User: How does a nanobody grip a surface that mixes acidic side chains with exposed hydrophobic patches? The target is a Zobellia protein annotated as phosphoribosylpyrophosphate synthetase, possibly just one domain.

Target: MNGEYAKHEKDAIDEFEKKGYTARYRYENDVLINLETHKNYKPVDITIIKEFRYEGMSNPDDLSILYIIETTDGSKGTFLMAYGPSADIDTATFFKDVPDENYHRE

Starting nanobody: EVQLVESGGGLVQPGGSLRLSCAASDYIDNYIMIGWYRQAPGKGREFVAAIILRRYLKYADSVKGRFTISRDNSKNTVYLQMNSLRAEDTAVYYCAATPARRSRQKYWGQGTQVTVSS

The two are predicted to dock like this:
């Protein structure tokens, strides 16, 4: 799974929304924020259930990742991180710092 | 401040192997990206391999299956194991890194020469 592409991130988002992963999040100032409840999360509060990786050509800057997320307060949702030159260094750092034991929770 | 020092380059015959090292100024897992680029004479610098977000390994198509990137956080070192070397792998190999937070700048080492010749 983690080494495979989903053809379209929209299809994966739609699939997991049908499974109840409907929360929307925004990154701001070192936290992820649930847009409905306004609760803030640090990286330790995040569990990555699954990730879909979308790669461009042979340039590491052409990467996006769809994260399927559960949080410690019970929210479930998705977050699309586009790894690009202008927008995503701080967001990328947030997800880099999610503990390894919180990735691919079984 | 990012400091990157490459080593391990040299002269090798086609089909041979070399292992490059990049000594960094921080734990490898603290970088957003750290890896290798190369520049052949008369050509632009091209991507070779990188560790991204401490979790994802990416390779240029031209080196997949022959080169392996790895790291040792206790030594602040990234490695490039280069096997089945070909003449077209001849280049100066550069370590490059993007640190976490506050900087979007890519930092470069001074490079190490790899020459594949009979």
């Amino acid at each position: 799974m983690n080494g495979e592409y989903a053809k379209h991130e929209k299809d994966a988002i739609d699939e997991f929304e049908k499974k109840g992963y409907t929360a929307r999040y925004r990154y701001e100032n070192d936290v992820l924020i649930n847009l409905e409840t306004h609760k803030n999360y640090k990286p330790v509060d995040i569990t990555i259930i699954k990730e879909f990786r979308y790669e461009g050509m042979s340039n590491p800057d052409d990467l996006s990742i769809l994260y399927i997320i559960e949080t410690t307060d019970g929210s479930k949702g998705t977050f699309l991180m586009a790894y690009g030159p202008s927008a995503d260094i701080d967001t990328a750092t947030f997800f880099k710092d999610v503990p390894d034991e919180n990735y691919h929770r079984e | 401040e990012v400091q990157l020092v490459e080593s391990g380059g040299g002269l090798v015959q086609p089909g041979g192997s070399l292992r490059l090292s990049c000594a960094a100024s921080d734990y490898i897992d603290n970088y957003i990206m750290i890896g290798w680029y190369r520049q052949a004479p008369g050509k632009g610098r091209e991507f070779v391999a990188a560790i991204i977000l401490r979790r994802y390994l990416k390779y240029a198509d031209s080196v997949k299956g022959r080169f392996t990137i790895s790291r040792d956080n206790s030594k602040n070192t990234v490695y490039l194991q280069m096997n089945s070397l070909r003449a077209e792998d001849t280049a100066v190999y550069y370590c490059a890194a993007t640190p976490a937070r506050r900087s979007r700048q890519k930092y470069w080492g001074q490079g190490t020469q790899v020459t594949v010749s009979s």

Expert: It has to pair charges and cover nonpolar surface without stranding polar groups. All structures and outcomes here come from computation, not measurement. Numbering is sequential along each chain, not an antibody scheme.

User: Weaker or stronger: the binder with N30D+Y56F+S103G?

Expert: Weaker, as predicted, with no reliable pose. Binder Y56 hydrogen-bonds to target E51, which phenylalanine cannot do. That may matter, but three mutations share the result.

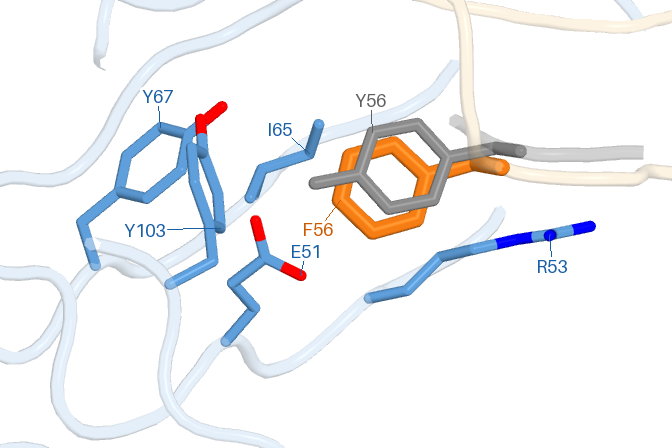
Y56F near target E51, R53 and I65, with the old side chain gray, the new one orange and target residues blue. Throughout, dashed lines are the polar contacts of just the one model drawn; the text follows the consensus of the predictions, so the two can differ.

User: Is I32V harmful or helpful?

Expert: Neither, the prediction suggests. The shorter side chain trades target A92, T93 and K96 for Y83 and I89, perhaps an even exchange. The starting design remains the baseline.

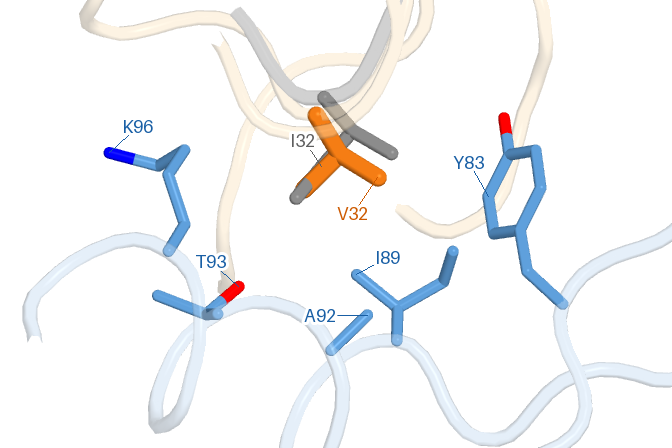
I32V with target Y83, I89, A92, T93 and K96.

User: Verdict on R101T?

Expert: Predicted detrimental, and the pose is uncertain. In CDR3, arginine forms a salt bridge with target D30 and rests on T93. Threonine lacks both the charge and the reach.

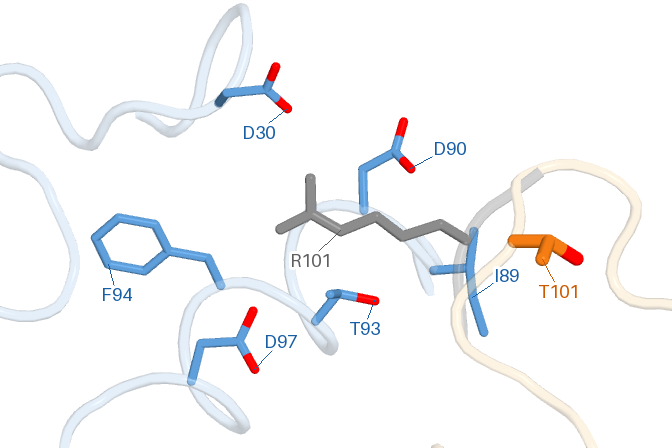
R101T with target D30 and T93.

User: Is L53Y bad news for binding?

Expert: Yes, modelled binding suffers. This CDR2 leucine sits against target A92. A larger ring may not fit, though there is no dependable pose to check.

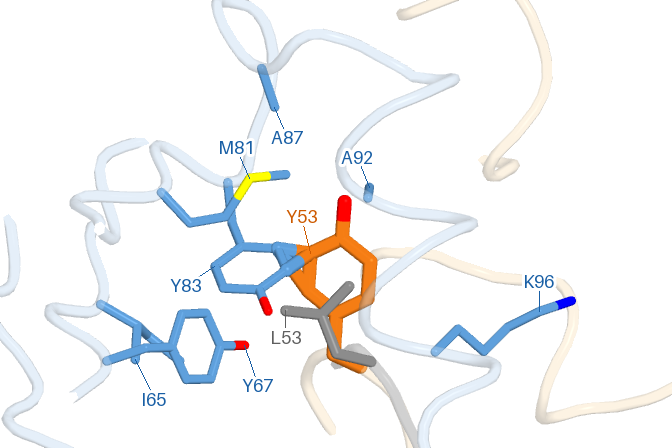
L53Y with target Y83, A92 and K96.

User: If I introduce Y31R+R55P+S103N, does binding go down?

Expert: Yes, it is predicted to drop sharply, leaving no clear pose. Binder R55 pairs with target D100 and hydrogen-bonds to Y103 and the backbone of F95, K96 and V98. Proline cannot replace that network, making it the likeliest cause, since the other two positions only graze the target.

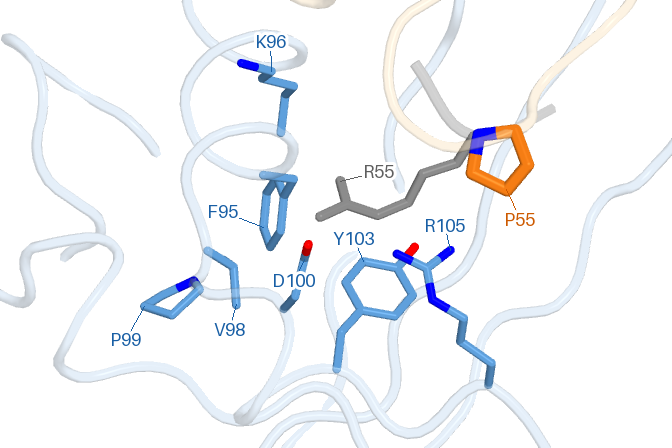
R55P with target F95, K96, V98, D100 and Y103.

User: True or false: R55H makes a weaker binder.

Expert: True in the model, which finds no convincing pose. Histidine is shorter and mostly uncharged, so it probably serves target D100 and the nearby backbone poorly.

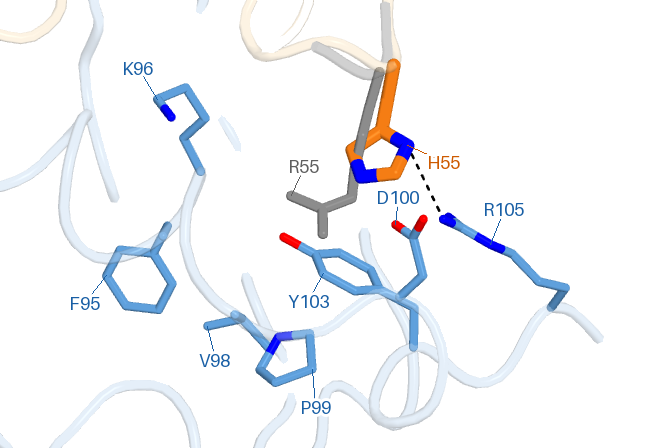
R55H with target K96, V98, D100 and Y103.

User: Weaker or stronger with R55K+K58T?

Expert: Predicted weaker, with the pose unresolved. Lysine keeps the charge at 55 but lacks arginine's broad hydrogen-bonding head. Binder K58 also bonds to the target backbone at M57 and N59, so either loss could matter.

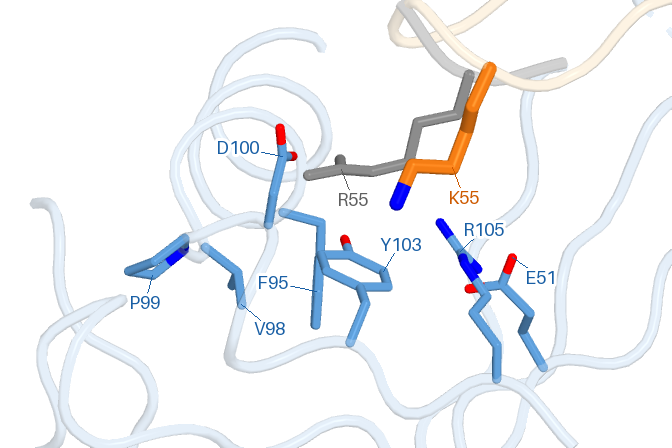
R55K with target F95, V98, D100 and Y103.

User: Is Y56H+R104S harmful or helpful?

Expert: Helpful, by prediction, and it becomes the baseline. Histidine keeps the hydrogen bond to target E51. Serine gives up a bond to the target's P85 backbone but still touches I89. Binder K58 and K106 gain salt bridges to target E55 and D61, while binder R55 loses its bond to Y103. Neither mutation can be credited alone.

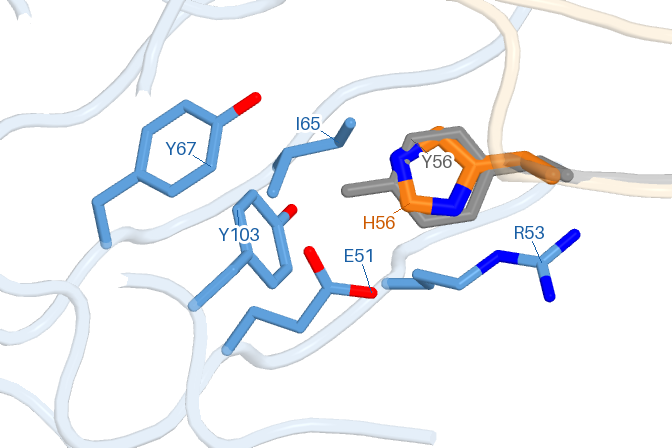
Y56H with target E51, R53 and I65.

User: Verdict on L53I+H56Y+K58V?

Expert: Predicted beneficial, and all three carry forward. Binder I53 meets target Y83, F95 and K96, where leucine met A92. The restored tyrosine bonds to target E51 and Y67 and lies against L63, I65 and Y83. Valine forfeits the salt bridge to target E55, but framework K64 takes it over, and binder L57 adds a backbone bond to target R53. Fuller hydrophobic packing plausibly outweighs a few contacts lost elsewhere.

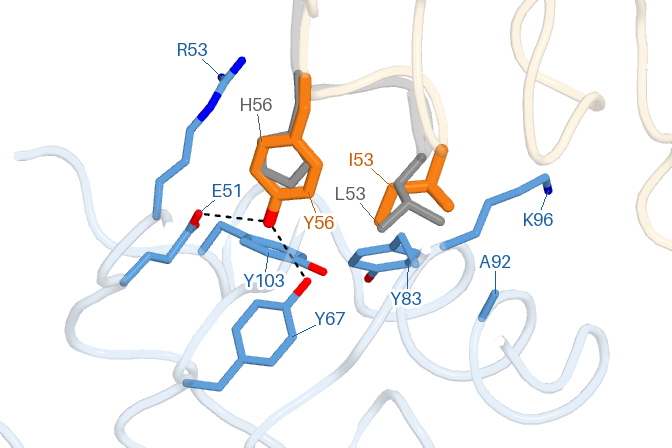
H56Y and L53I with target E51, Y67, Y83 and K96.

User: Is Y31G+I32V+Y56R bad news?

Expert: Yes, computed binding suffers badly, and no trustworthy pose remains. Arginine replaces a well-packed ring with a positive charge near target R53. Glycine might also loosen CDR1, so the cause is not isolated.

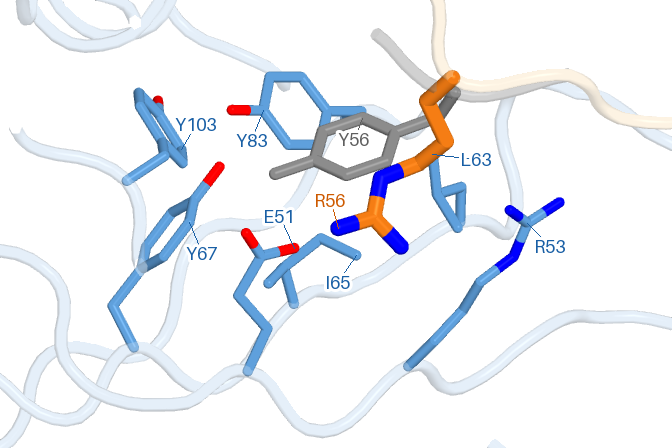
Y56R laid onto the earlier design's pose, with target E51, R53, Y67 and Y83.

User: If I introduce I32V alone now, does binding go down?

Expert: No, it is predicted to rise, giving a new baseline. Valine moves from isoleucine's patch on target A92, T93 and K96 to I89 and A92, while binder I53 gains A92 and binder A100 gains T93. The smaller residue may let its neighbours settle closer. The same mutation was neutral earlier, so context matters.

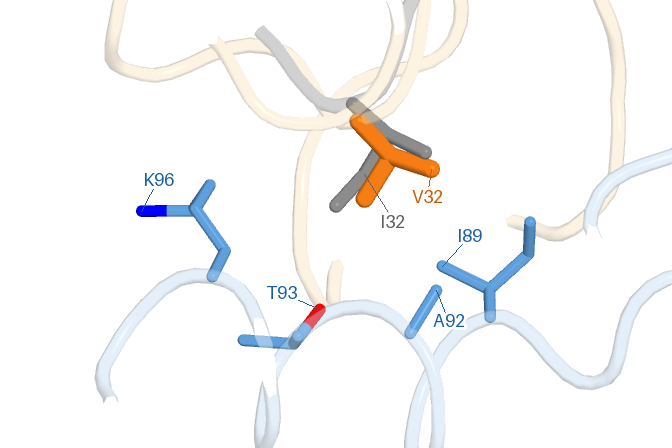
I32V with target I89, A92, T93 and K96.

User: True or false: R55E+P99L makes a weaker binder.

Expert: True, far weaker by prediction, with no credible pose. Glutamate would repel target D100, where arginine forms a salt bridge. Binder P99 scarcely meets the target, but replacing it could reshape CDR3.

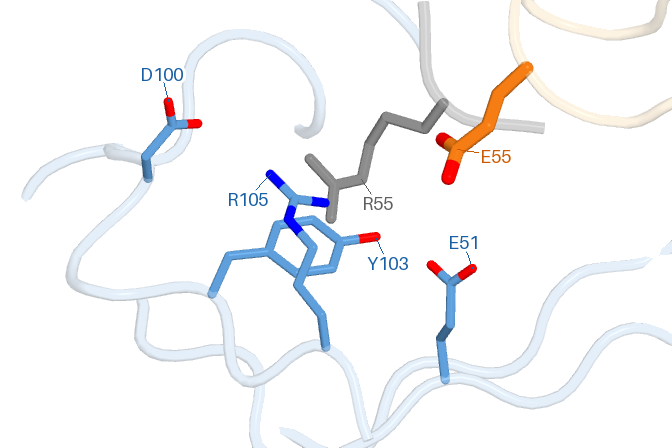
R55E with target D100 and Y103.

User: Weaker or stronger with T98I+A100S+S104G?

Expert: Weaker in the model. Position 98 stays against target I89 and 104 still brushes it, but serine at 100 loses alanine's close packing on target T93. That loss may contribute.

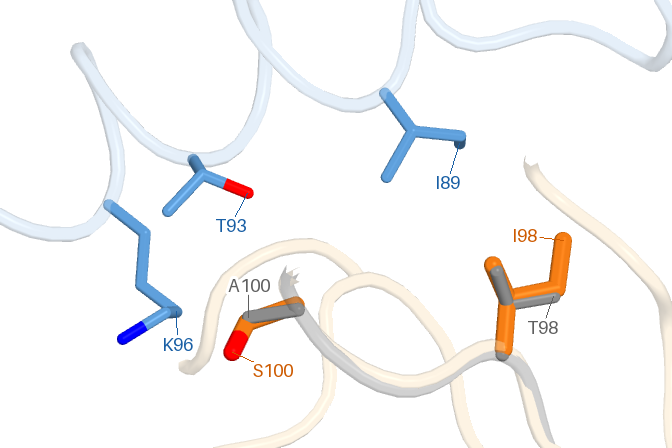
A100S and T98I with target I89, T93 and K96.

User: Is N30D harmful or helpful?

Expert: Neither, by prediction. Both side chains only skim target K96, and the added charge forms no salt bridge. The baseline stays.

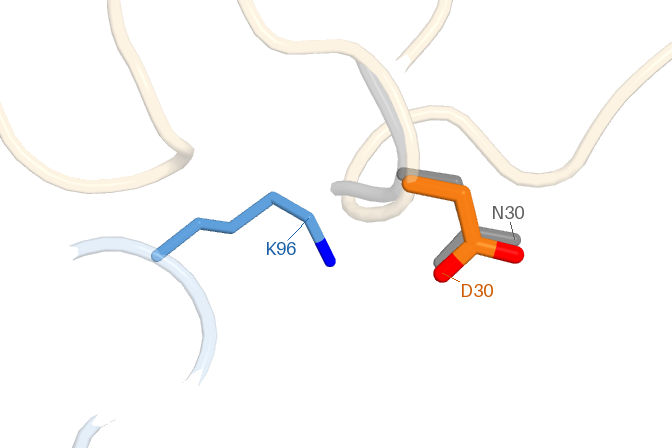
N30D with target K96.

User: Verdict on S104G?

Expert: Predicted neutral, so it is not kept. Either residue makes only glancing contact with target I89. The earlier triple's decline therefore probably involves T98I or A100S.

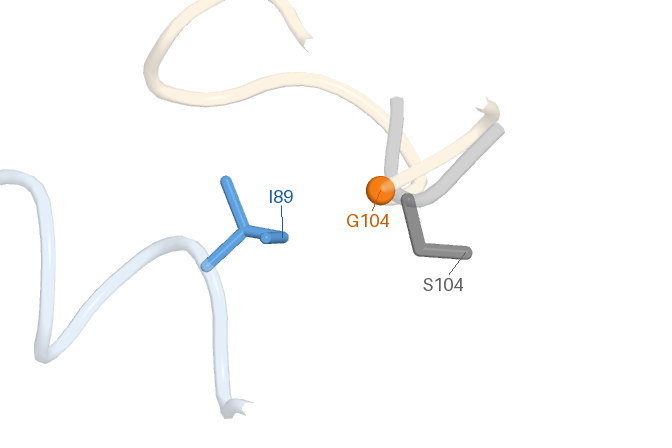
S104G with target I89.

User: Is N30Q+R101L bad news?

Expert: Yes, expected binding falls. Position 30 still grazes target K96, while 101 loses a faint contact with target D90. Positive charge may help near that acidic surface, but such light contacts explain little.

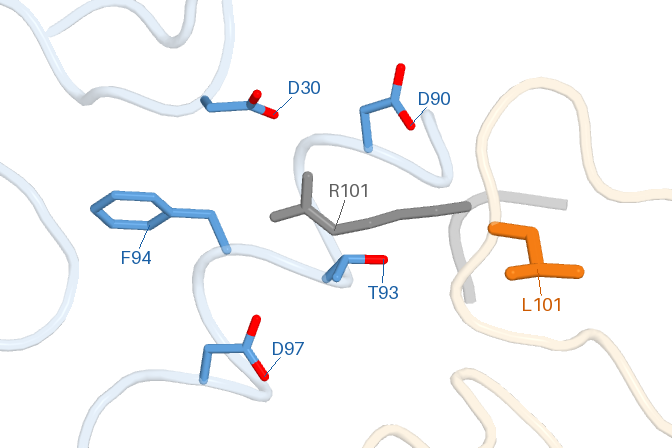
R101L with target D30, D90 and T93.

User: If I introduce P99F, does binding go down?

Expert: Yes, it drops in the prediction. Phenylalanine, like proline, hardly reaches target I89, and binder V32 loses its contact with target A92. Proline may hold CDR3 in a shape that supports neighbouring packing.

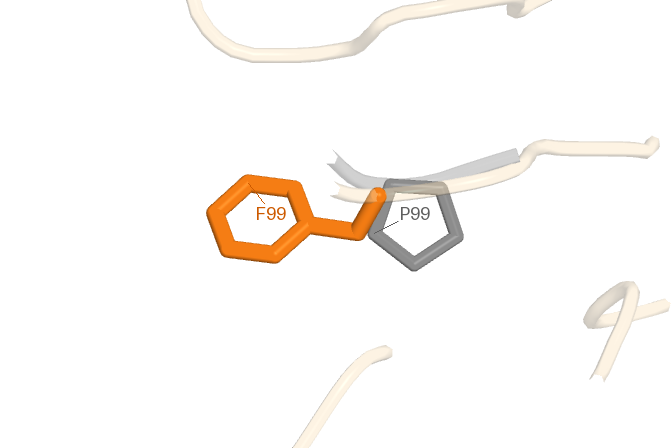
P99F, with no target residue close enough to be drawn.

User: True or false: N30D+A100S+Q105K makes a weaker binder.

Expert: False; predicted binding barely shifts, and the baseline stands. Here serine keeps the packing on target T93 and adds a backbone hydrogen bond, while positions 30 and 105 remain peripheral. Serine can apparently be tolerated, which casts more suspicion on T98I in the earlier step.

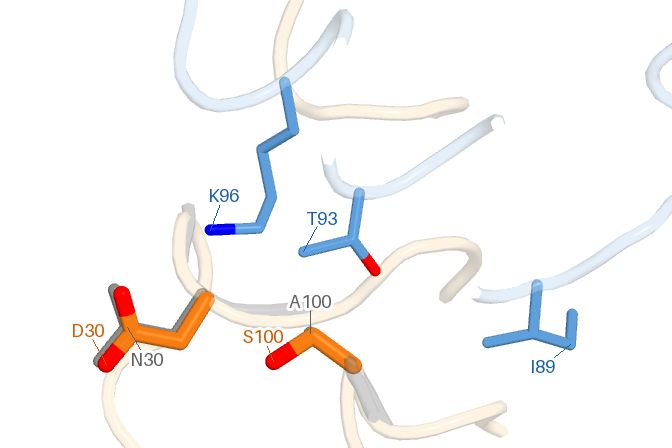
A100S and N30D with target T93 and K96.

User: Weaker or stronger with I52W+I53W+R55T?

Expert: Far weaker, as computed, with no settled pose. The isoleucines cover target L63, Y83, A92 and F95, where two tryptophans may be too bulky. Threonine also removes the charge facing target D100.

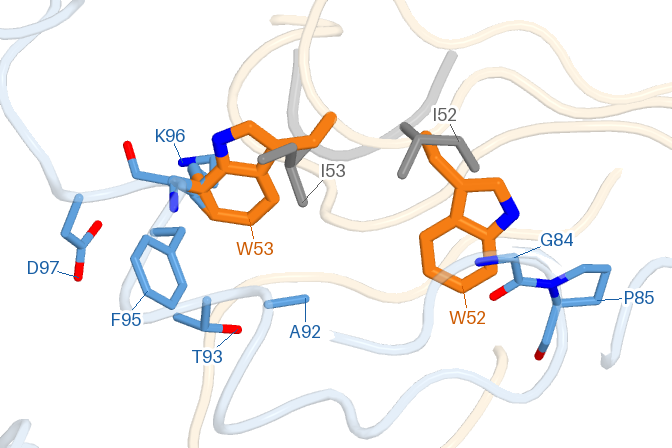
I53W and I52W with target A92, F95 and K96.

User: Which design comes out best?

Expert: The one carrying I32V+L53I+K58V+R104S, with tyrosine back at 56. It is predicted to bind far better than the start, with moderate confidence in its interface.

Final nanobody: EVQLVESGGGLVQPGGSLRLSCAASDYIDNYVMIGWYRQAPGKGREFVAAIIIRRYLVYADSVKGRFTISRDNSKNTVYLQMNSLRAEDTAVYYCAATPARRSSQKYWGQGTQVTVSS

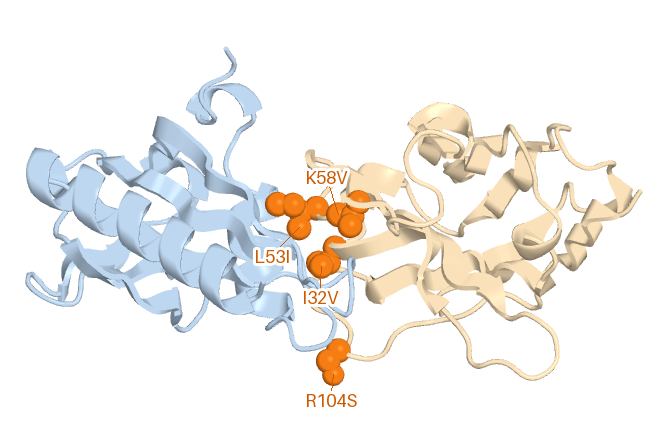
The final complex, with the target pale blue, the binder pale orange and side chains that differ from the start as orange spheres.

User: So what does this target want from a binder?

Expert: The predictions favor an interface led by CDR2. Binder R54 and R55 pair with target D100, and R54 also bonds to the backbone of K96 and V98. Position 54 is never varied, but every variant replacing R55 fares worse. Position 56 appears to suit a hydrogen-bonding ring facing target E51, with tyrosine also reaching Y67.

Compact hydrophobic side chains at binder 32, 52, 53 and 58 cover the target's P60, L63, Y83, I89, A92 and F95. Small residues at binder 98 and 100 rest on target I89 and T93, while framework Y37, F47 and K64 engage target D61, P60 and E55.

The predictions argue against large aromatics at binder 53, against replacing R55 or P99 and, less clearly, against losing R101 or putting arginine at 56. Binder positions 30 and 104 look more forgiving.